Side-chain substitutions in a nanobody against SALB1_3432

The target was the UPF0125 protein SALB1_3432 from an unclassified Salinisphaera: MKQVDVVFALPGRCWRESVRIQAHATAAQVANASGLDAVCRAETGQAPSAYGVYGRKIGGEQVIADGQRLELYRPLTADPRERRRRRAGTDGAAPTA

The starting binder was a nanobody: EVQLVESGGGLVQPGGSLRLSCAASGRTSSLSILGWFRQAPGQEREFVALIYWSSGRTDYSDSAKGRFTISRDNAKNTVYLQMNSLKPEDTGVYFCAALGRSPNGSLYWGQGTQVTVSS

The site combined a target strand, Arg13 to Glu17, with a mostly helical stretch from Asn32 to Glu43. The nanobody's CDR3 loop lay along the strand, while CDR1, CDR2 and the framework met the helical stretch. Numbering is sequential along each chain and follows no antibody scheme. All structures and binding outcomes here came from computational prediction, and none was measured.

Round 1 changed binder Arg57 to Ser and Ser106 to Asn. Arg57 had grazed target Gly45, and Ser106 had rested against target Glu17. The variant was far inferior by the score and was dropped. It could not be placed reliably on the target, so no contacts explain the loss.

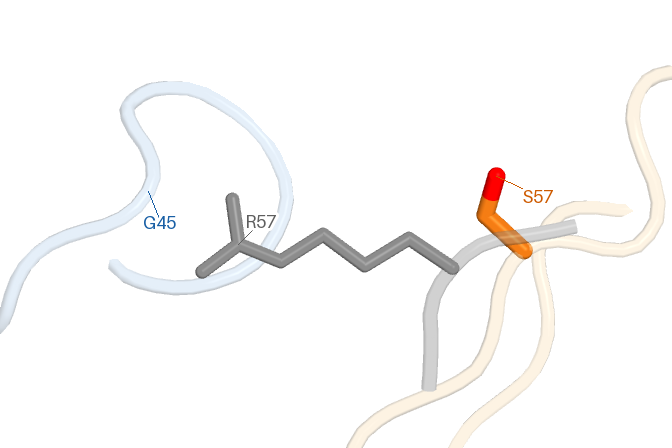
Binder Arg57 to Ser near target Gly45, with the old side chain gray, the new one orange and target residues blue. Each close-up shows one of several predicted models, with close polar atoms joined by dashes; some don't hold up in repeat predictions, and the text doesn't count them.

Round 2 combined Tyr52 to Phe with Ser106 to Phe. Tyr52 had hydrogen-bonded to the backbone of target Arg41 and Ala42, while Ser106 met target Glu17. The pair was predicted to be deleterious and gave no dependable pose. Losing the tyrosine hydroxyl or crowding position 106 may have been responsible.

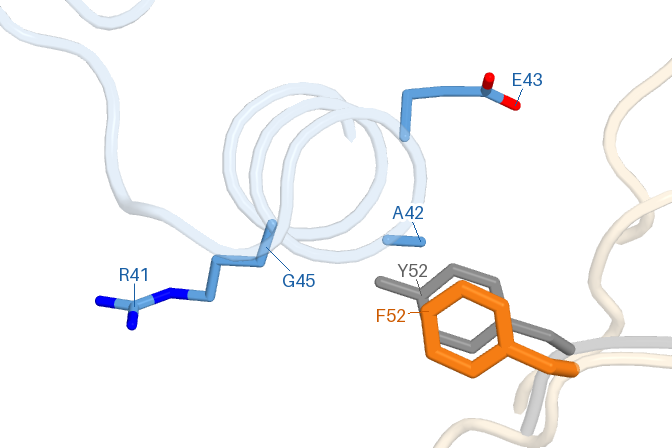
Binder Tyr52 to Phe beside target Arg41, Ala42 and Glu43.

Round 3 altered the same contacts with Tyr52 to Trp and Ser106 to Tyr. This variant was inferior by the score, leaving the starting sequence as the working design. Its placement was uncertain, though either larger ring might have been hard to accommodate.

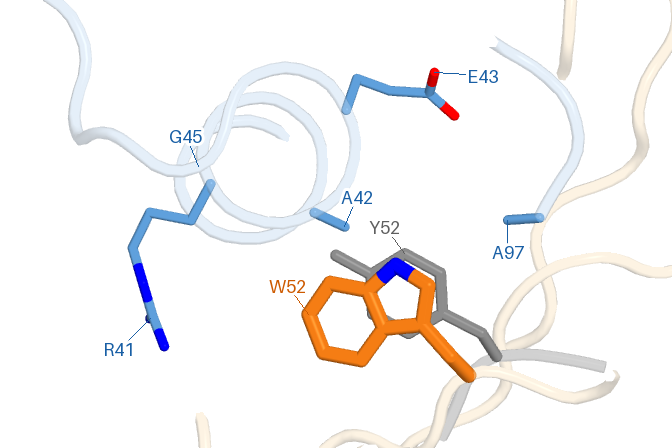
Binder Tyr52 to Trp beside target Arg41, Ala42 and Glu43.

Round 4 changed Leu99 to Ala and Ser106 to Arg. Leu99 had lain against target Trp15 and Val39, and Ser106 against Glu17. Far superior by the score, this became the working design. Both new residues touched the target only lightly, but the binder's Gly100 backbone and Trp109 gained hydrogen bonds to target Arg13 and Glu17, respectively, while Tyr52 lost its bond to Arg41. Perhaps the smaller alanine let CDR3 settle, or arginine complemented the acidic Glu17; neither was tested alone.

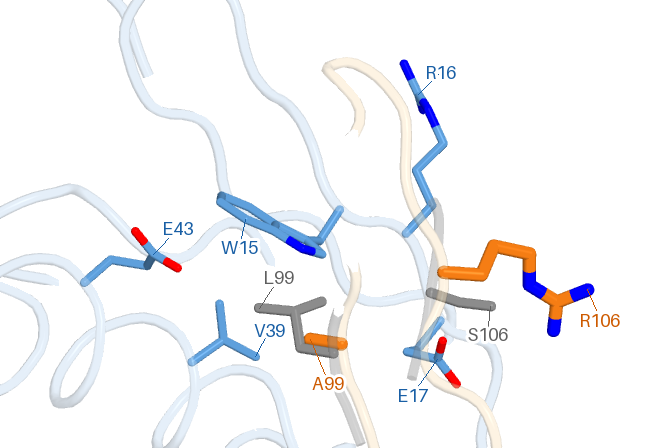
Binder Leu99 to Ala and Ser106 to Arg near target Trp15, Arg16, Glu17 and Val39.

Round 5 tried Tyr52 to Leu and Leu107 to Pro. Tyr52 by then only brushed target Ala42 and Glu43. Leu107 nestled among target Glu17, Gly35, Leu36 and Val39, its backbone hydrogen-bonded to Glu17. The pair was predicted to be strongly deleterious. Leu52 met Ala42, but Pro107 kept only the Leu36 contact, and CDR3's bonds to the strand shifted. Proline lacks a backbone NH, which probably cost the Glu17 bond.

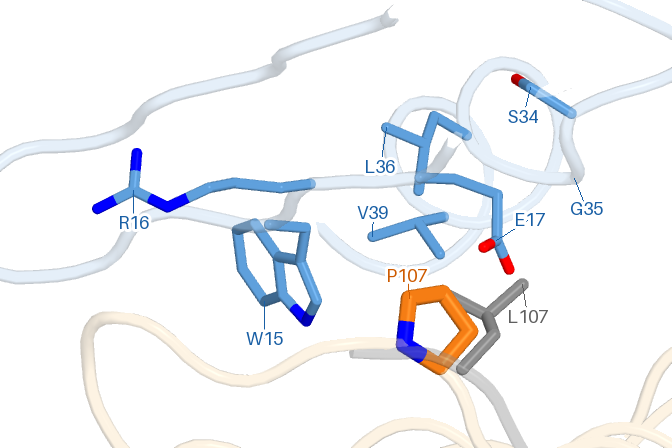
Binder Leu107 to Pro among target Glu17, Gly35, Leu36 and Val39.

Round 6 paired Arg101 to Ala with Leu107 to Gln. Arg101 had skimmed target Arg13, and Leu107 had covered the patch around target Leu36. The result was far inferior by the score, with no trustworthy pose. A polar amide may have suited that largely nonpolar patch poorly.

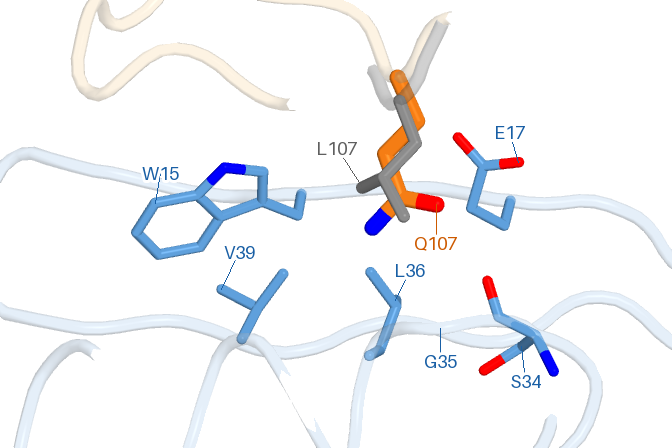
Binder Leu107 to Gln, laid onto the earlier pose, near target Glu17, Leu36 and Val39.

Round 7 changed only Arg101 to Lys, at the glancing contact with target Arg13. It was predicted to be neutral and was not kept. Lysine preserved both the charge and the faint contact, which likely explains the tie.

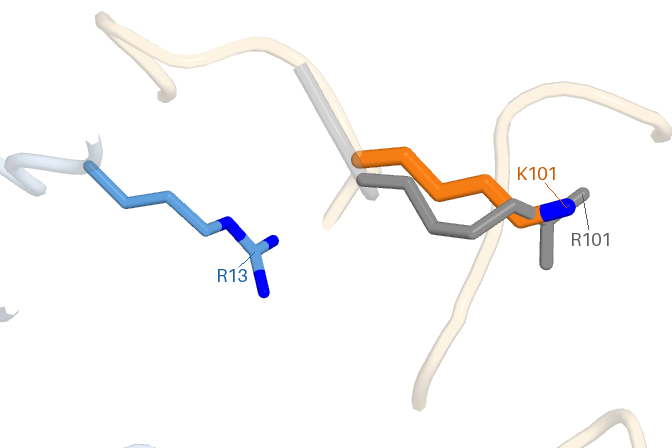
Binder Arg101 to Lys beside target Arg13.

Round 8 introduced Leu50 to Val, Arg101 to Asn and Leu107 to Gly. On the target, Leu50 had leaned on Ala38 and Ala42, Arg101 had grazed Arg13, and Leu107 had covered the Leu36 patch. The set was predicted to be strongly deleterious. No reliable complex emerged, plausibly because trimming two leucines removed too much nonpolar surface.

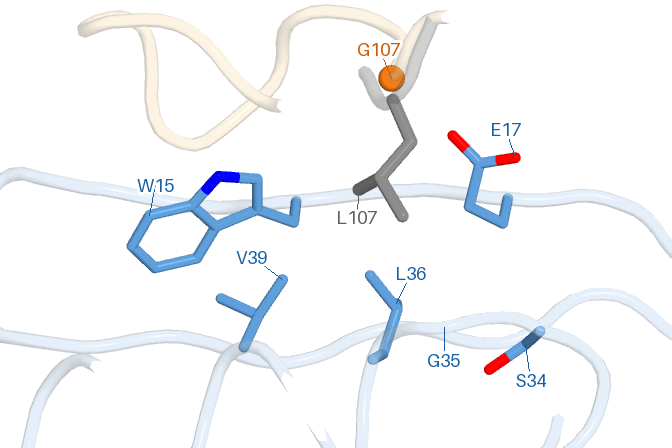
Binder Leu107 to Gly, laid onto the earlier pose, near target Glu17, Leu36 and Val39.

Round 9 took Tyr52 to Asp, where the ring had lightly touched target Ala42 and Glu43. The variant was superior by the score and became the working design. Asp52 only grazed Ala42, and the two hydrogen bonds gained in round 4 disappeared, so the contacts do not explain the gain.

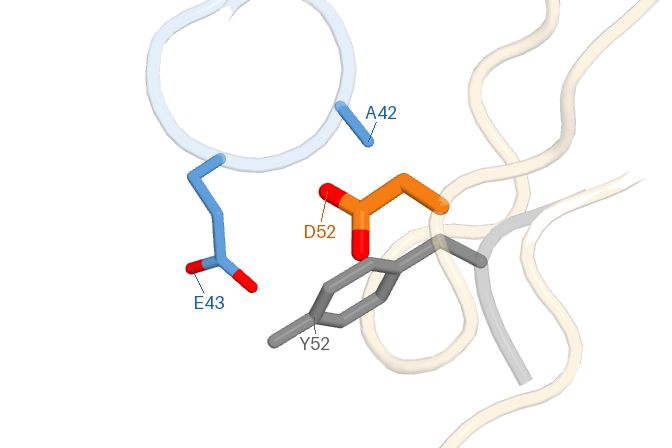
Binder Tyr52 to Asp beside target Ala42 and Glu43.

Round 10 made three substitutions: Arg57 to Trp, Ser102 to Asp and Leu107 to Asn. On the target, Arg57 had bonded to the backbone of Arg41 and Ala42, Ser102 had brushed Arg13, and Leu107 had held its patch. The variant was far inferior by the score. Trp57 lay against target Arg41, Ala42 and Arg86, and Asp102 skimmed Cys14. Asn107 hydrogen-bonded to target Glu17 and Ser34 but left the nonpolar patch, while binder Gly105 lost its strand bonds. The new contacts apparently could not offset those losses.

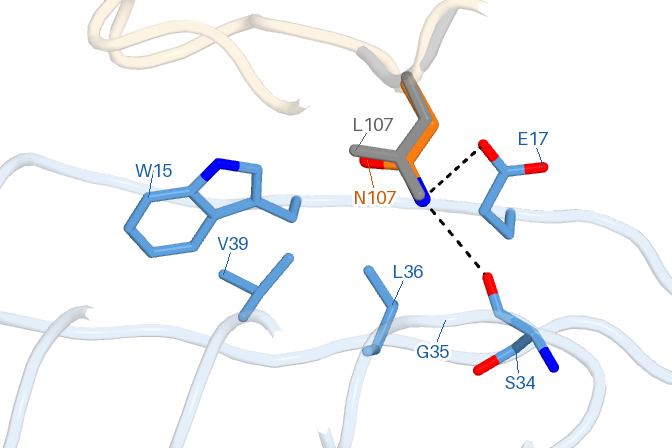
Binder Leu107 to Asn near target Glu17, Ser34 and Leu36, with the old binder laid onto the new pose.

Round 11 changed Ser32 to Lys, Asp52 to Tyr and Gly100 to Leu. Ser32 had lacked a steady partner, Asp52 had grazed target Ala42, and the Gly100 backbone had bonded to target Trp15. Together they were predicted to be deleterious. Lys32 formed a salt bridge with target Glu43 but approached the positive Arg13, Tyr52 bonded to the target backbone, and Leu100 made no lasting contact. Repulsion, the lost Trp15 bond or the reversal of round 9 could each have contributed.

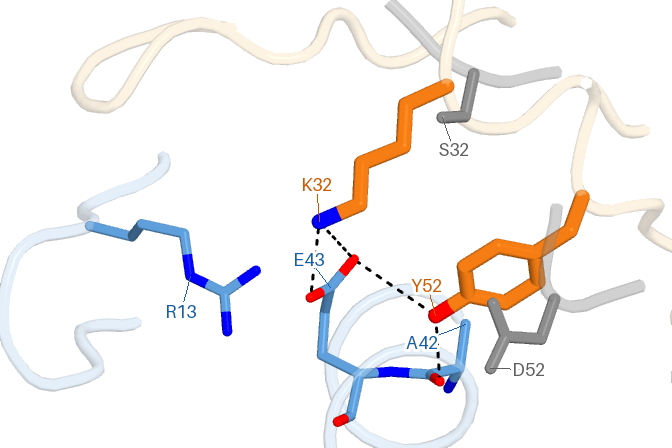
Binder Asp52 to Tyr and Ser32 to Lys near target Arg13, Ala42 and Glu43.

Round 12 tested Arg106 to Asn with Leu107 to Gly. Arg106 had skimmed target Trp15 through Glu17, and Leu107 had spanned strand and helix. Far inferior by the score, the variant had no credible pose. Glycine probably left the patch bare and loosened the loop, although Asn106 may have shared the blame.

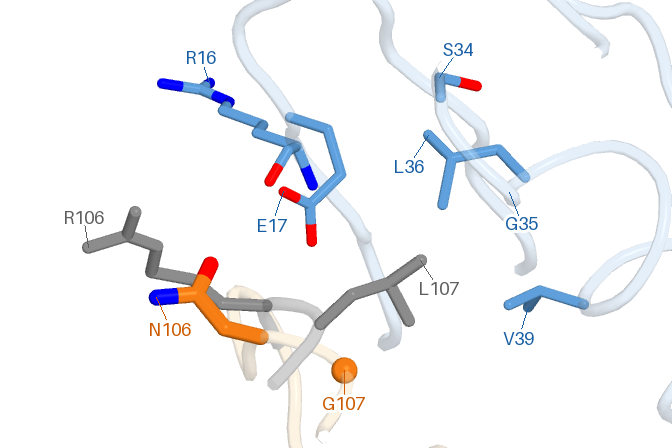
Binder Leu107 to Gly and Arg106 to Asn near target Arg16, Glu17, Leu36 and Val39.

Round 13 changed Ser32 to Ile, at a CDR1 position without steady target contact. The score was essentially unchanged, and serine stayed. Isoleucine just reached target Trp15 and Glu43, presumably burying too little surface to matter.

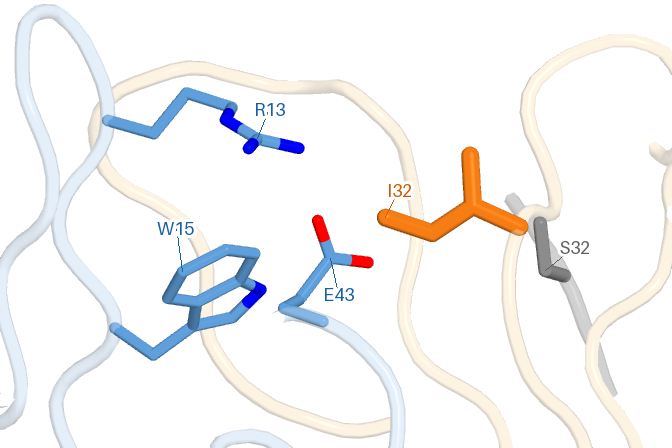
Binder Ser32 to Ile near target Arg13, Trp15 and Glu43.

Round 14 combined Arg57 to Leu, Asp59 to Trp and Gly100 to Trp. Arg57 had bonded to the target's helix backbone, Asp59 had formed a salt bridge with target Arg41, and Gly100 had bonded to target Trp15. The combination was predicted to be deleterious. Leu57 lost contact, Trp59 rested on target Ala42, and Trp100 merely brushed Trp15. Trading polar bonds for bulk seems to have been a poor exchange.

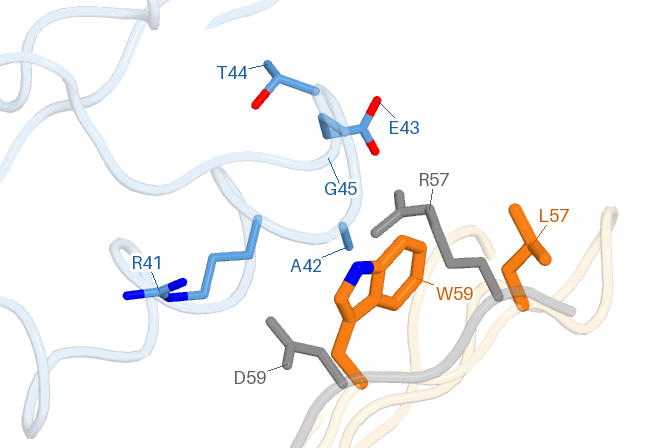
Binder Asp59 to Trp and Arg57 to Leu near target Arg41 and Ala42.

Round 15 lengthened Asp52 to Glu, at its faint contact with target Ala42. This was predicted to be neutral, and aspartate remained. Glu52 settled against target Ala42 and Gly45, suggesting that extra contact here added little by itself.

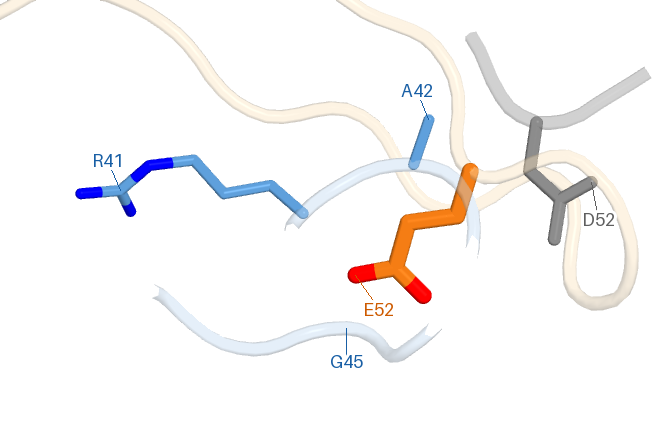
Binder Asp52 to Glu beside target Arg41, Ala42 and Gly45.

Round 16 introduced Ile33 to Phe, Leu50 to Tyr and Asp52 to Leu. Ile33 no longer had a steady contact, Leu50 lay on target Ala38, Arg41 and Ala42, and Asp52 grazed Ala42. The trio was predicted to be beneficial and entered the working design. Phe33 covered target Ala38, Val39 and Ala42. Tyr50 kept leucine's contacts and bonded to the Ala42 backbone, while Leu52 rested on that alanine. Binder Ser32 and Arg101 engaged target Glu43, although Arg101 neared the like-charged Arg13, and Asp59's salt bridge and Gly105's bond to target Arg16 were lost. The helix's small alanines probably left room for larger nonpolar groups, but no single substitution can be credited.

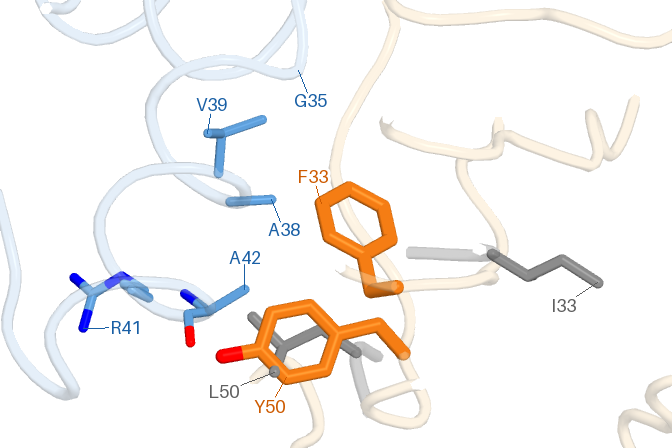
Binder Leu50 to Tyr and Ile33 to Phe near target Ala38, Val39, Arg41 and Ala42.

Round 17 changed Arg106 to Thr, where arginine had lightly touched target Trp15 and Glu17. The two designs were about level by the score, so arginine stayed. Thr106 hydrogen-bonded to Glu17 while binder Leu107 lost touch with target Leu36, effects that may have cancelled.

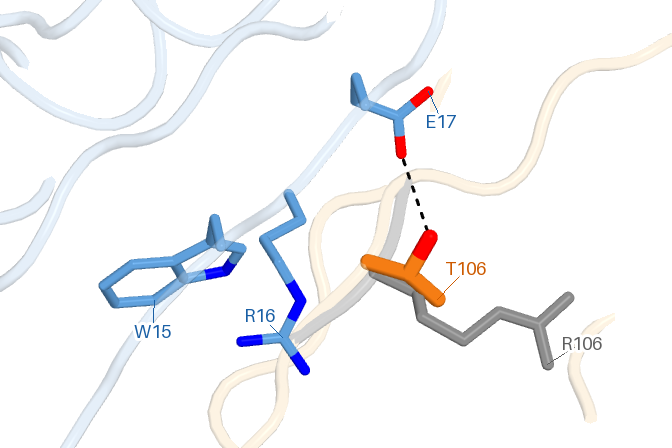
Binder Arg106 to Thr beside target Trp15, Arg16 and Glu17.

Round 18 tried Tyr50 to Pro and Leu107 to Phe. Tyr50 had covered the target helix around Ala42, and Leu107 the patch around Leu36. The pair was predicted to be strongly deleterious, and its pose was unresolved. Proline may have distorted CDR2, or the rigid phenyl ring may not have fitted leucine's place.

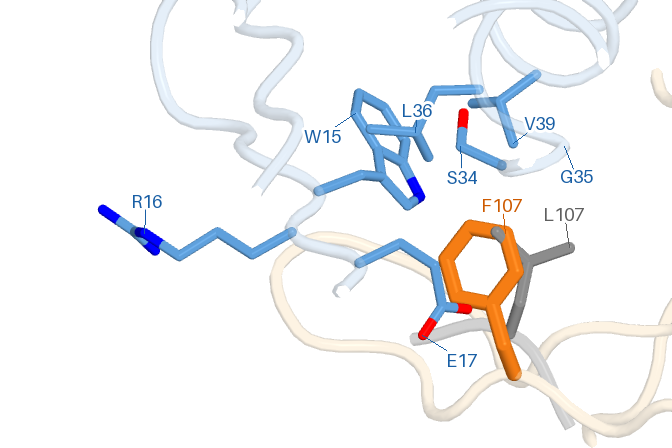
Binder Leu107 to Phe among target Glu17, Gly35, Leu36 and Val39.

The best design overall came from round 16 and was far superior to the start by the score, with a confidently predicted interface. It carried Ile33 to Phe, Leu50 to Tyr, Tyr52 to Leu, Leu99 to Ala and Ser106 to Arg: EVQLVESGGGLVQPGGSLRLSCAASGRTSSLSFLGWFRQAPGQEREFVAYILWSSGRTDYSDSAKGRFTISRDNAKNTVYLQMNSLKPEDTGVYFCAAAGRSPNGRLYWGQGTQVTVSS

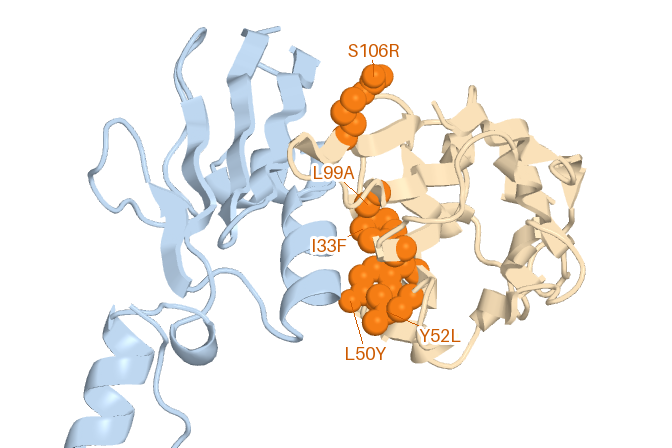
The final complex, with the target pale blue, the binder pale orange and side chains that differ from the start as orange spheres.

The predictions favor a binder that holds strand and helix together. Along the strand, the backbones of binder Gly100, Pro103, Gly105 and Leu107 supplied hydrogen bonds, and a small residue at 99 was favored alongside Arg106, for which threonine later served about as well. Over target Ala38, Val39 and Ala42, the favored set was aromatic side chains at binder positions 33 and 50 with leucine at 52. Framework Phe37, Glu44, Arg45, Phe47 and Trp109 extended the interface, while binder Ser32 and Arg101 gave target Glu43 polar partners.

Above all, the predictions favor keeping leucine at 107: every variant that replaced it was far inferior by the score, though each carried other substitutions too. With the same caveat, they disfavor bulk at 100, aromatic rings at 106 and the removal of Arg57.